A binder for CusF, a copper-binding protein from Klebsiella, has to fit a surface of mixed chemistry. Methionines, aromatic rings and prolines lie among polar side chains and backbone groups, spread over strands and loops. Any polar group covered along with the greasy ones gives up water and needs a new partner.

Target sequence: MNRQDDTVTTYSANGVIKTWRDNSVSIAHSPVAQLNWPAMTMNFALDDYQGEKLAAGQQVNFTFRQTDSGYALVSITAQ

Starting nanobody sequence: QLQLVESGGGLVQPGGSLRLSCEASGSIDSFDGVAWYRQAPGKQRELVAWISSGGSTFYADSVKGRFTISRDNAKNTVYLQMNSLRPEDTAIYYCAAVDIRGGRPVFHWGKGTPVTVSS

Predicted complex (target, then binder):
Amino acid sequence: MNRQDDTVTTYSANGVIKTWRDNSVSIAHSPVAQLNWPAMTMNFALDDYQGEKLAAGQQVNFTFRQTDSGYALVSITAQ
Amino acid sequence: QLQLVESGGGLVQPGGSLRLSCEASGSIDSFDGVAWYRQAPGKQRELVAWISSGGSTFYADSVKGRFTISRDNAKNTVYLQMNSLRPEDTAIYYCAAVDIRGGRPVFHWGKGTPVTVSS
């Protein structure tokens, strides 16, 4: 377990994949209570994501973290 | 600078109805959507309803079937029709216009309109 300083907060959400691009995925997600977000279509960066690409239209559960320029995908699984 | 003004709140008996309005000082078409939130005393602000620029809607489970969000772009106004009101709907209701163009949501809040549901 590597804890160099403050832990990075990870948020959980669910939604439907709209578009999977080389460096980002667009997800129409349900509200995110931890952030008090409404249901939105947001882009999540894939720069550090090493998992399997999933298909557009797939219902997913996913986790993400805040970055300097937006948000990045941490994990994603099919429902 | 966008300004949002809520109106239509007040005192109403259980089972009654109210229609809230959120009037924007500029075009709401430039935002990704408009939400209604509410905050009861001692509680955190919670999402009630959302309408996207494309017309898609969402409702919290606690209000589904009773509340309806709608938009009139010509009047730069978003409405919340609240029917079958219950005491637990008592709160200050806020509208927010949401902009995600910068990769993070930016919320533009109104000042709120109080709703009290009580005998």
């Amino acid at each position: 377990m590597n804890r160099q300083d403050d832990t990075v907060t990870t948020y959980s959400a669910n939604g439907v994949i709209k578009t999977w691009r080389d460096n980002s995925v667009s997800i129409a997600h349900s509200p995110v209570a931890q952030l008090n977000w409404p249901a939105m279509t947001m882009n999540f960066a894939l720069d550090d994501y090493q998992g399997e690409k999933l298909a557009a239209g797939q219902q997913v559960n996913f986790t993400f973290r805040q970055t300097d320029s937006g948000y990045a995908l941490v994990s994603i699984t099919a429902q | 600078q966008l300004q949002l003004v809520e109106s239509g709140g007040g005192l109403v008996q259980p089972g009654g109805s109210l229609r809230l309005s959120c009037e924007a000082s500029g075009s709401i078409d430039s935002f990704d959507g408009v939400a209604w939130y509410r905050q009861a005393p001692g509680k955190q602000r919670e999402l009630v309803a959302w309408i996207s620029s494309g017309g898609s809607t969402f409702y919290a489970d606690s209000v589904k079937g009773r509340f309806t969000i709608s938009r009139d772009n010509a009047k730069n106004t978003v409405y919340l029709q609240m029917n079958s009101l219950r005491p637990e709907d008592t709160a200050i209701y806020y509208c927010a216009a949401v902009d995600i163009r910068g990769g993070r949501p930016v919320f533009h809040w109104g000042k709120g309109t109080p709703v009290t549901v009580s005998s």

Numbering is sequential along each chain and follows no antibody scheme. All structures and binding changes here are computed from modelled interfaces rather than measured.

At the start, the nanobody's framework residues Tyr37 and Arg45 hydrogen-bond to target Asn36. In CDR2, Trp50 lies across target Pro38, Ala39 and Met40. In CDR3, Ile100, Pro105 and Phe107 together cover target Trp37, Pro38, Met40 and Met42, while Arg104 reaches the loop before target Tyr71.

Round 1 puts aspartate in place of Ser56, threonine in place of Gly103 and leucine in place of Arg104, for a predicted loss. Thr103 gains a hydrogen bond to the backbone of target Ser69, but leucine gives up arginine's bond to the Thr67 backbone and its packing against Gln66, Gly70 and Tyr71. That trade may explain the loss, since position 56 makes no lasting contact.

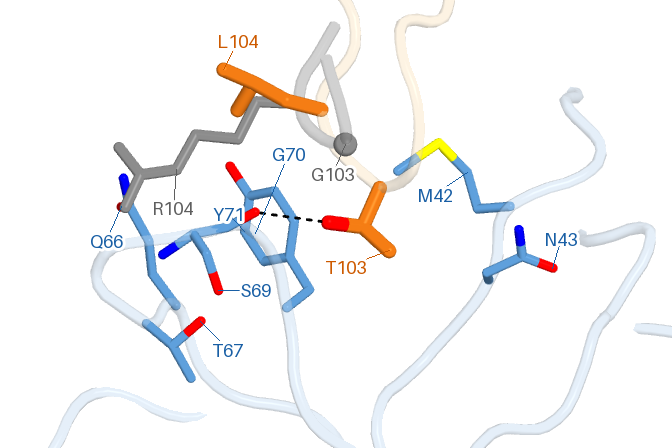
Leucine in place of Arg104 and threonine in place of Gly103, with old side chains gray, new ones orange and target residues, including Thr67, Ser69 and Tyr71, blue. The close-ups each come from a single predicted structure, whose polar contacts are dashed; the description keeps to bonds found in a majority of the models.

Round 2 tries aspartate in place of Phe58 and leucine in place of Arg104, and the result is a predicted gain. This time Leu104 rests against target Gly70 and Tyr71, while Asp58 only grazes target Pro31 and Ala39, which phenylalanine covered. These thinner contacts do not explain the gain. Both mutations enter the parent sequence, the best design so far, on which each new round builds.

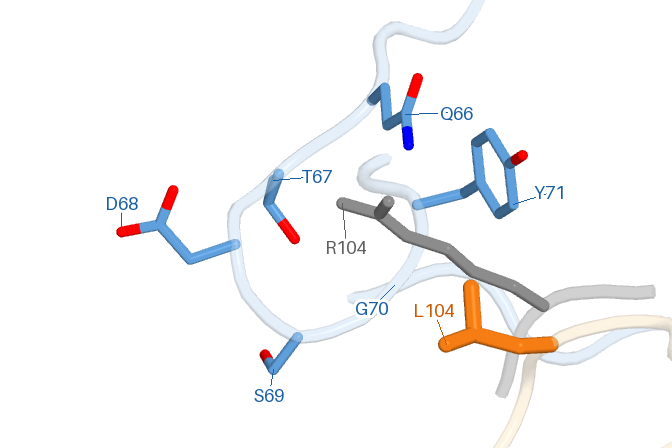
Leucine in place of Arg104, beside target residues Gln66 to Tyr71.

In round 3, arginine in place of Ser53 and asparagine in place of Gly103 leave predicted binding about level. Arg53 finds no stable partner, Asn103 merely brushes target Met42, Asn43 and Ser69 to Tyr71, and the binder's Trp50 slips off target Met40. Neither mutation is kept.

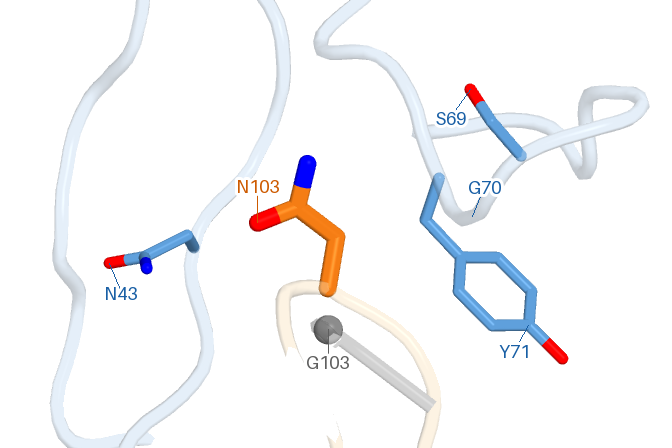
Asparagine in place of Gly103, near target Asn43, Ser69, Gly70 and Tyr71.

Round 4, with valine in place of Asp58 and threonine in place of Ile100, gives a predicted loss. Val58 settles against target Pro31, and Thr100 keeps isoleucine's contacts with target Met40 and Met42. A hydroxyl may suit those greasy methionines poorly, though removing the charge at 58 could also matter.

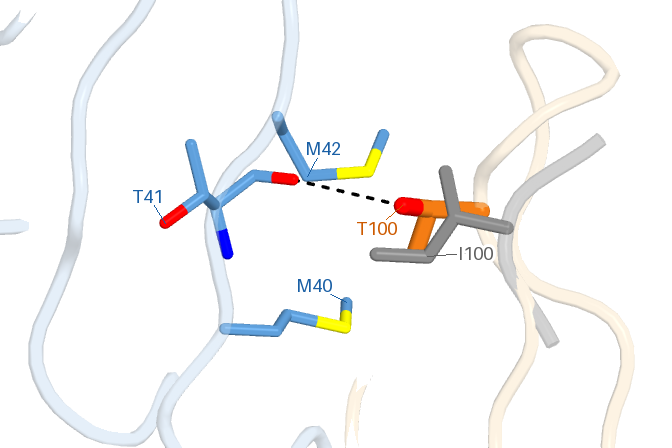
Threonine in place of Ile100, with target Met40, Thr41 and Met42.

Round 5 pairs tyrosine in place of Gly103 with serine in place of Phe107, and the predicted loss is large. The variant cannot be placed reliably, so its contacts are unknown. In the parent sequence Phe107 lies against target Trp37 and Pro38, rings that a small polar serine would probably leave uncovered.

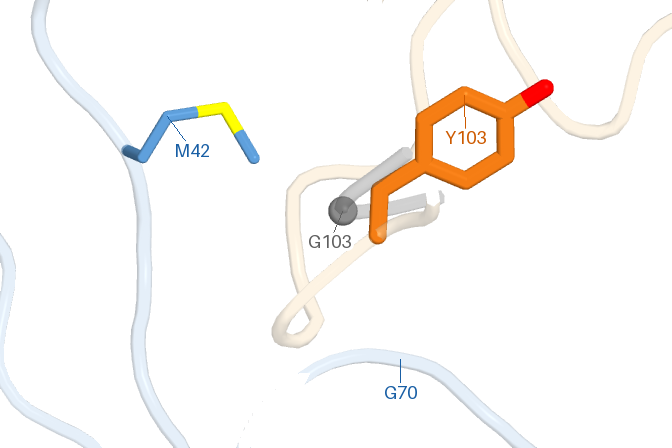
Tyrosine in place of Gly103, near target Met42 and Gly70.

In round 6, lysine in place of Asp58 and methionine in place of Leu104 bring a large predicted loss, with no dependable binding geometry. Lysine reverses the charge near target Pro31 and Ala39, and methionine sets a more flexible chain where leucine met target Gly70 and Tyr71. Either could be responsible.

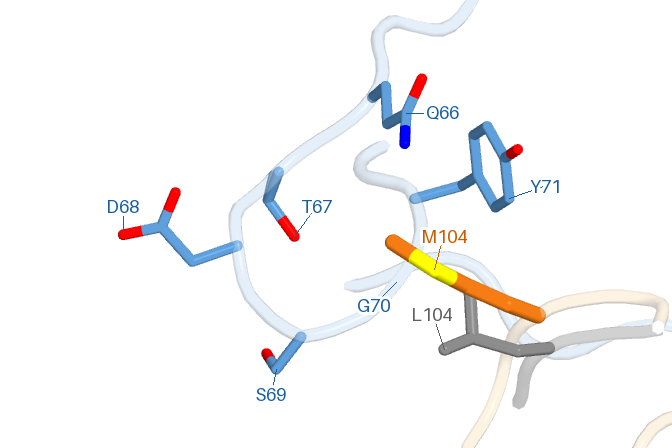
Methionine in place of Leu104, beside target residues Gln66 to Tyr71.

Round 7 combines valine in place of Trp50, alanine in place of Ile100 and tyrosine in place of Gly103, for a predicted loss. Val50 still reaches target Pro38 but loses the packing on Ala39 and Met40 and the hydrogen bond to the Ala39 backbone. Ala100 retains only target Met42, and Tyr103 skims Met42 and Ser69. The smaller side chains probably leave too much hydrophobic surface bare.

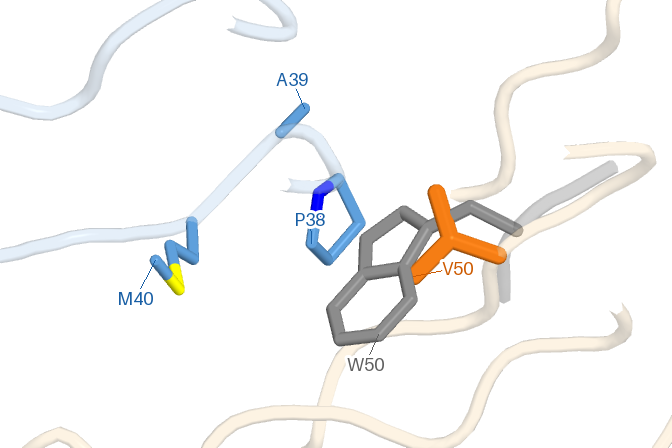
Valine in place of Trp50, with target Pro38, Ala39 and Met40.

With leucine in place of Val98 and lysine in place of Val106, round 8 shows a large predicted loss. Valine at 98 hardly reached target Met40, whereas leucine presses on both Pro38 and Met40, and the binder's Trp50 loses its own Met40 contact. The two may compete for space. Lys106 has no persistent target contact, but its charge could disturb CDR3.

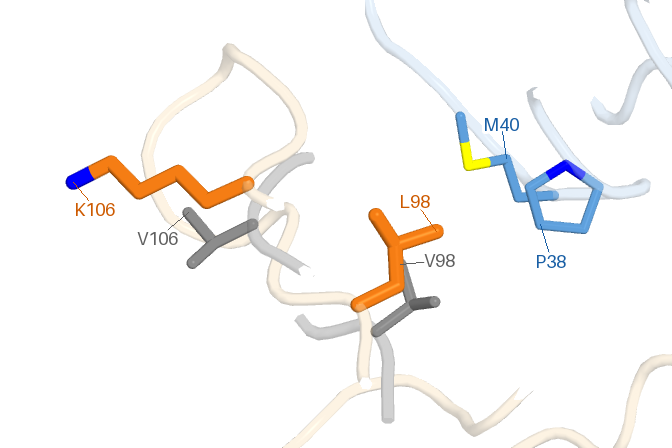
Leucine in place of Val98 and lysine in place of Val106, with target Pro38 and Met40.

Round 9 sets proline in place of Gly103 and tyrosine in place of Phe107, at a large predicted loss. Tyr107 only brushes target Asn36, Trp37 and Pro38, Pro103 sits loosely by target Ser69 to Tyr71, and the binder's Trp50 again leaves target Met40. The added hydroxyl may unseat the ring, or proline may restrict the loop unfavorably.

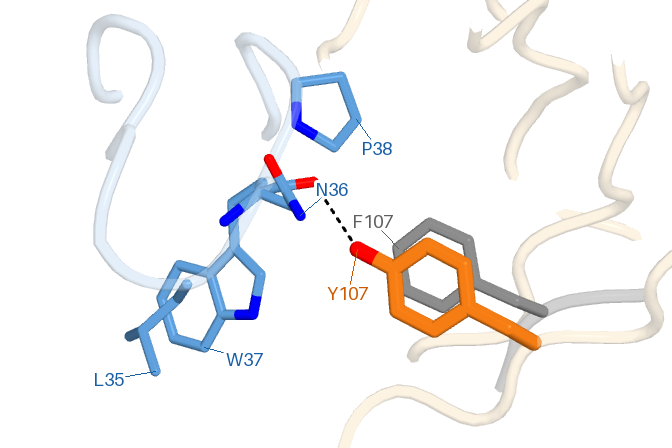
Tyrosine in place of Phe107, beside target residues Leu35 to Pro38.

Round 10 has alanine in place of Val98 and methionine in place of Pro105, and a large predicted loss follows. No credible complex emerges. Pro105 normally nestles among target Trp37, Met40 and Met42 while stiffening CDR3, and methionine can supply the hydrophobicity but not that constraint.

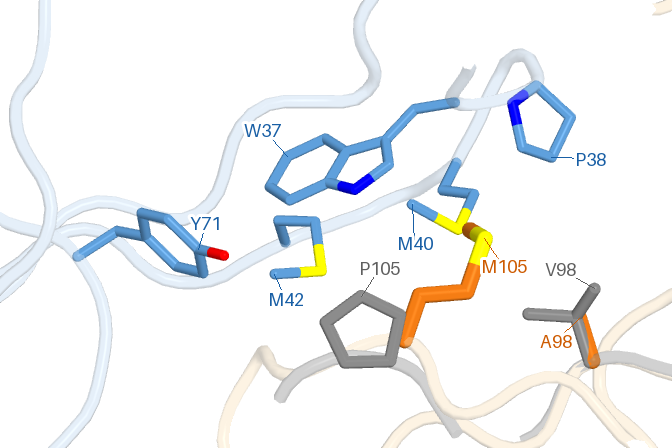
Methionine in place of Pro105 and alanine in place of Val98, overlaid on the parent's pose near target Trp37, Met40 and Met42.

In round 11, serine in place of Leu104 and methionine in place of Pro105 also produce a large predicted loss and an uncertain placement. Besides removing the proline, the pair strips away the hydrophobic side chain that met target Gly70 and Tyr71.

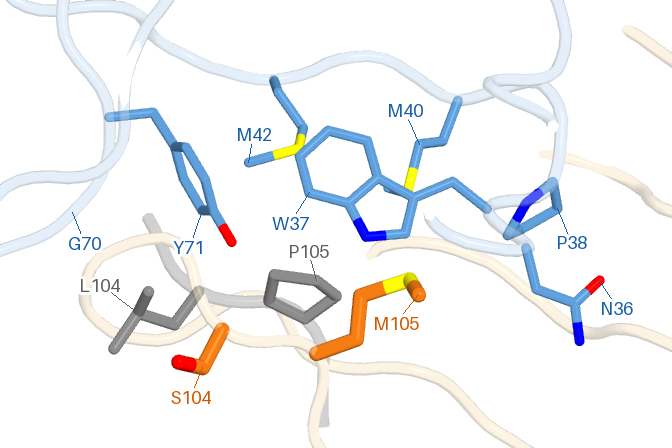
Methionine in place of Pro105 and serine in place of Leu104, with target Trp37, Met40, Met42 and Tyr71.

Round 12 uses serine in place of Leu104 with tyrosine in place of Pro105, and the predicted loss is again large. The binding mode stays unresolved. Alongside Ser104, an aromatic ring seems no more able than methionine to stand in for the compact proline.

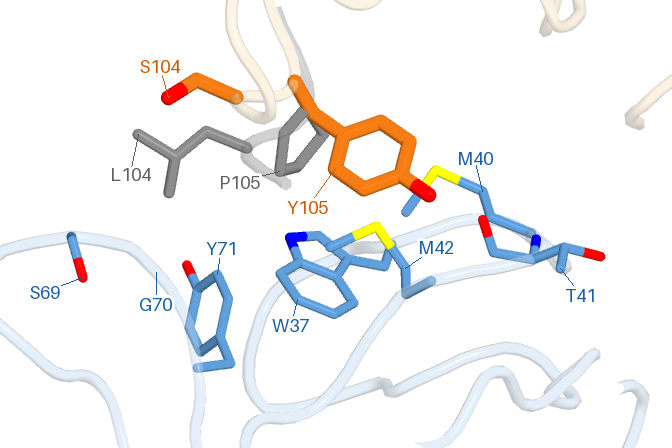
Tyrosine in place of Pro105 and serine in place of Leu104, overlaid on the parent's pose near target Trp37, Met40, Met42 and Tyr71.

Leucine in place of Gly103 and methionine in place of Phe107 give round 13 a large predicted loss, without a trustworthy structure. Target Trp37 and Pro38 may prefer a flat, nonpolar ring to a flexible chain, although the added bulk at 103 could share the blame.

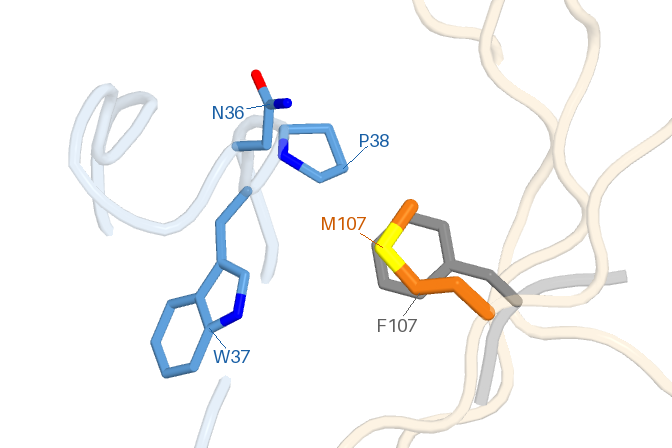
Methionine in place of Phe107, beside target Asn36, Trp37 and Pro38.

Round 14 puts isoleucine in place of Thr57 and tyrosine in place of Asp58, for a large predicted loss and no settled pose. The earlier contacts do not explain this: Thr57 has no regular target partner, and the starting design accommodates a similar ring at 58.

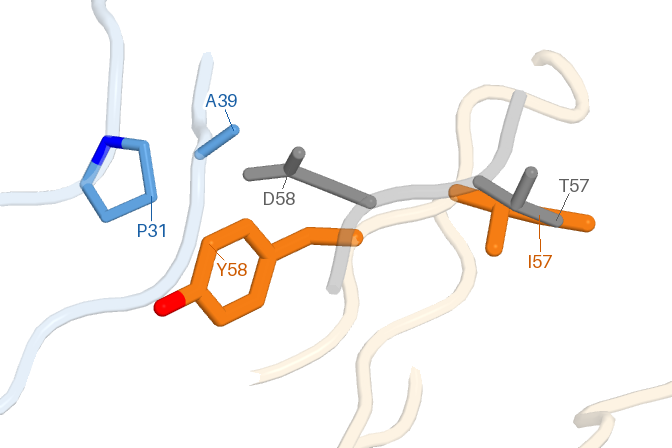
Tyrosine in place of Asp58 and isoleucine in place of Thr57, with target Pro31 and Ala39.

In round 15, isoleucine in place of Arg101 and arginine in place of Leu104 yield a predicted gain. The restored Arg104 keeps leucine's contact with target Gly70 and trades packing on Tyr71 for hydrogen bonds to the Thr67 and Asp68 backbone. Arginine's donors suit backbone carbonyls, but Ile101, despite holding no target contact, may contribute through loop shape or charge. Both mutations join the parent sequence.

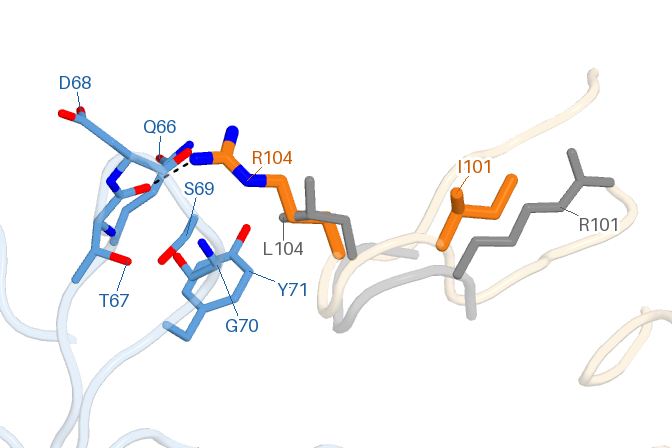
Arginine in place of Leu104 and isoleucine in place of Arg101, with target residues Gln66 to Tyr71.

Round 16 tries phenylalanine in place of Pro105 and valine in place of Phe107, with a large predicted loss. The variant finds no convincing fit. Both original residues lie against target Trp37, so enlarging one and shrinking the other probably spoils the shape around that ring.

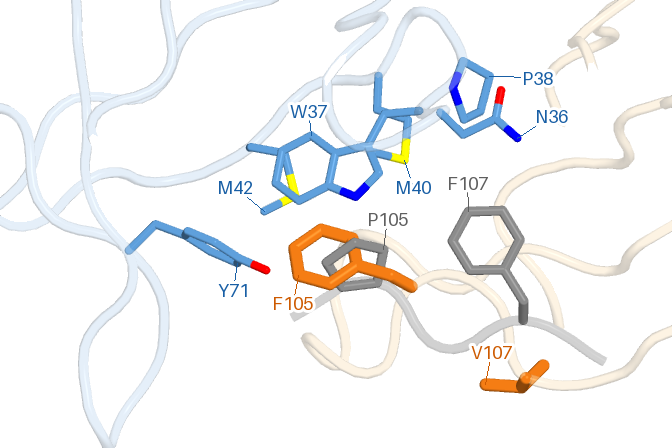
Phenylalanine in place of Pro105 and valine in place of Phe107, overlaid on the parent's pose near target Trp37, Pro38, Met40 and Met42.

For round 17, histidine in place of Arg104 and lysine in place of Pro105 mean a large predicted loss, and the complex is poorly defined. Histidine is probably too short for arginine's backbone bonds, and lysine would bring a charge among the target's methionines.

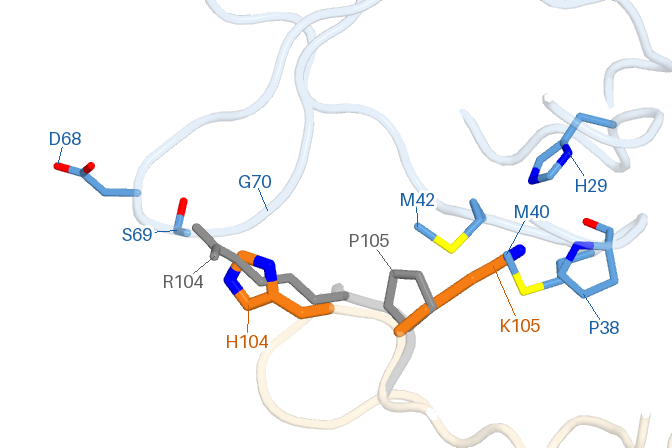
Histidine in place of Arg104 and lysine in place of Pro105, overlaid on the parent's pose near target Met40, Met42, Asp68 and Gly70.

Round 18 puts aspartate in place of Ser56, threonine in place of Gly103 and leucine in place of Arg104, for a predicted gain. Where glycine made only glancing contacts, Thr103 packs against target Asn43, Phe44 and Ala45 and hydrogen-bonds to the Tyr71 backbone through both its main chain and its side chain. The binder's Gly102 backbone gains a bond to target Asn43, and Pro105 now reaches target Tyr71. Leu104 keeps target Gly70 but forfeits arginine's hydrogen bonds, and Asp56 has no lasting contact.

The same mutations give a loss in round 1, where the binder lacks Asp58 and Ile101. One or both of those residues may let CDR3 seat differently, with threonine against the target's strands. All three mutations are carried forward.

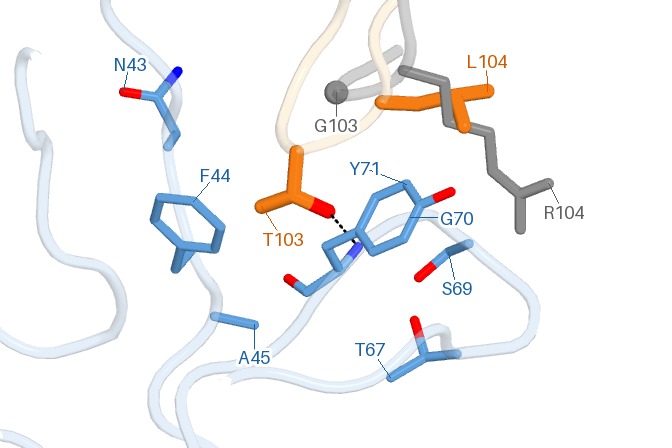
Threonine in place of Gly103 and leucine in place of Arg104, with target Asn43, Phe44, Ala45, Gly70 and Tyr71.

In round 19, methionine in place of Trp50 and methionine in place of Pro105 lead to a large predicted loss, with no reliable pose. The pair removes the indole that bonds to target Ala39 and the proline that meets target Trp37, Met40, Met42 and Tyr71. Flexible chains apparently cannot replace both rings together.

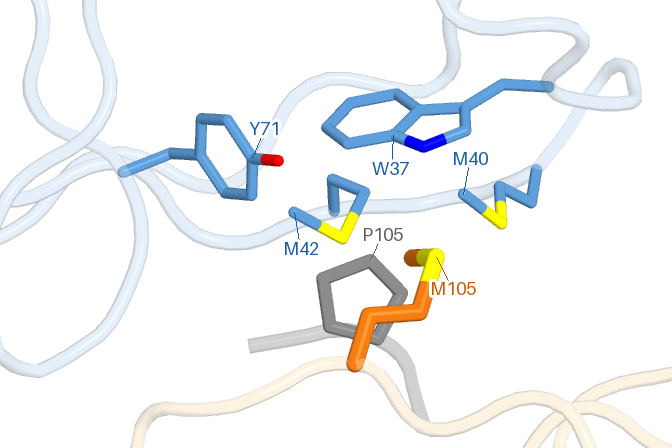
Methionine in place of Pro105, overlaid on the parent's pose near target Trp37, Met40, Met42 and Tyr71.

The best design is that of round 18, which differs from the start by Asp56, Asp58, Ile101, Thr103 and Leu104. It shows a large predicted gain over the starting nanobody and has a confidently modelled interface.

Final sequence: QLQLVESGGGLVQPGGSLRLSCEASGSIDSFDGVAWYRQAPGKQRELVAWISSGGDTDYADSVKGRFTISRDNAKNTVYLQMNSLRPEDTAIYYCAAVDIIGTLPVFHWGKGTPVTVSS

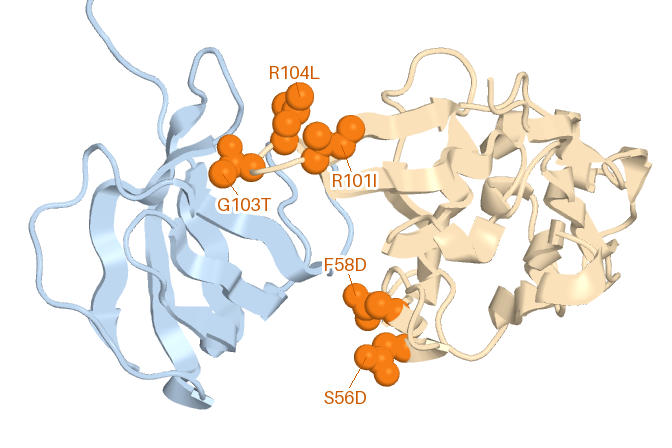
The whole final complex, with the target pale blue, the binder pale orange and side chains that differ from the start as orange spheres.

The predictions favor a binder that covers target Trp37, Pro38, Met40 and Met42 with well-shaped hydrophobic groups: tryptophan at 50, isoleucine at 100, proline at 105 and phenylalanine at 107. Every variant that alters one of these shows a predicted loss, always large when 105 or 107 is involved, although none is mutated alone. Around this core they favor hydrogen bonds, from framework Tyr37, Arg45 and Leu47 to target Asn36, and from Gly102 and Thr103 to target Asn43 and Tyr71.

Threonine at 103 is favored as part of a set, with Asp56 and Leu104, once Asp58 and Ile101 are present. Binder position 104 can take leucine for packing or arginine for backbone bonds, depending on its neighbors, and at 58 no variant that replaces aspartate improves. The predictions argue against shrinking the core, adding polarity or charge to it, exchanging its rings for flexible chains, or crowding the binder's Trp50 away from target Met40.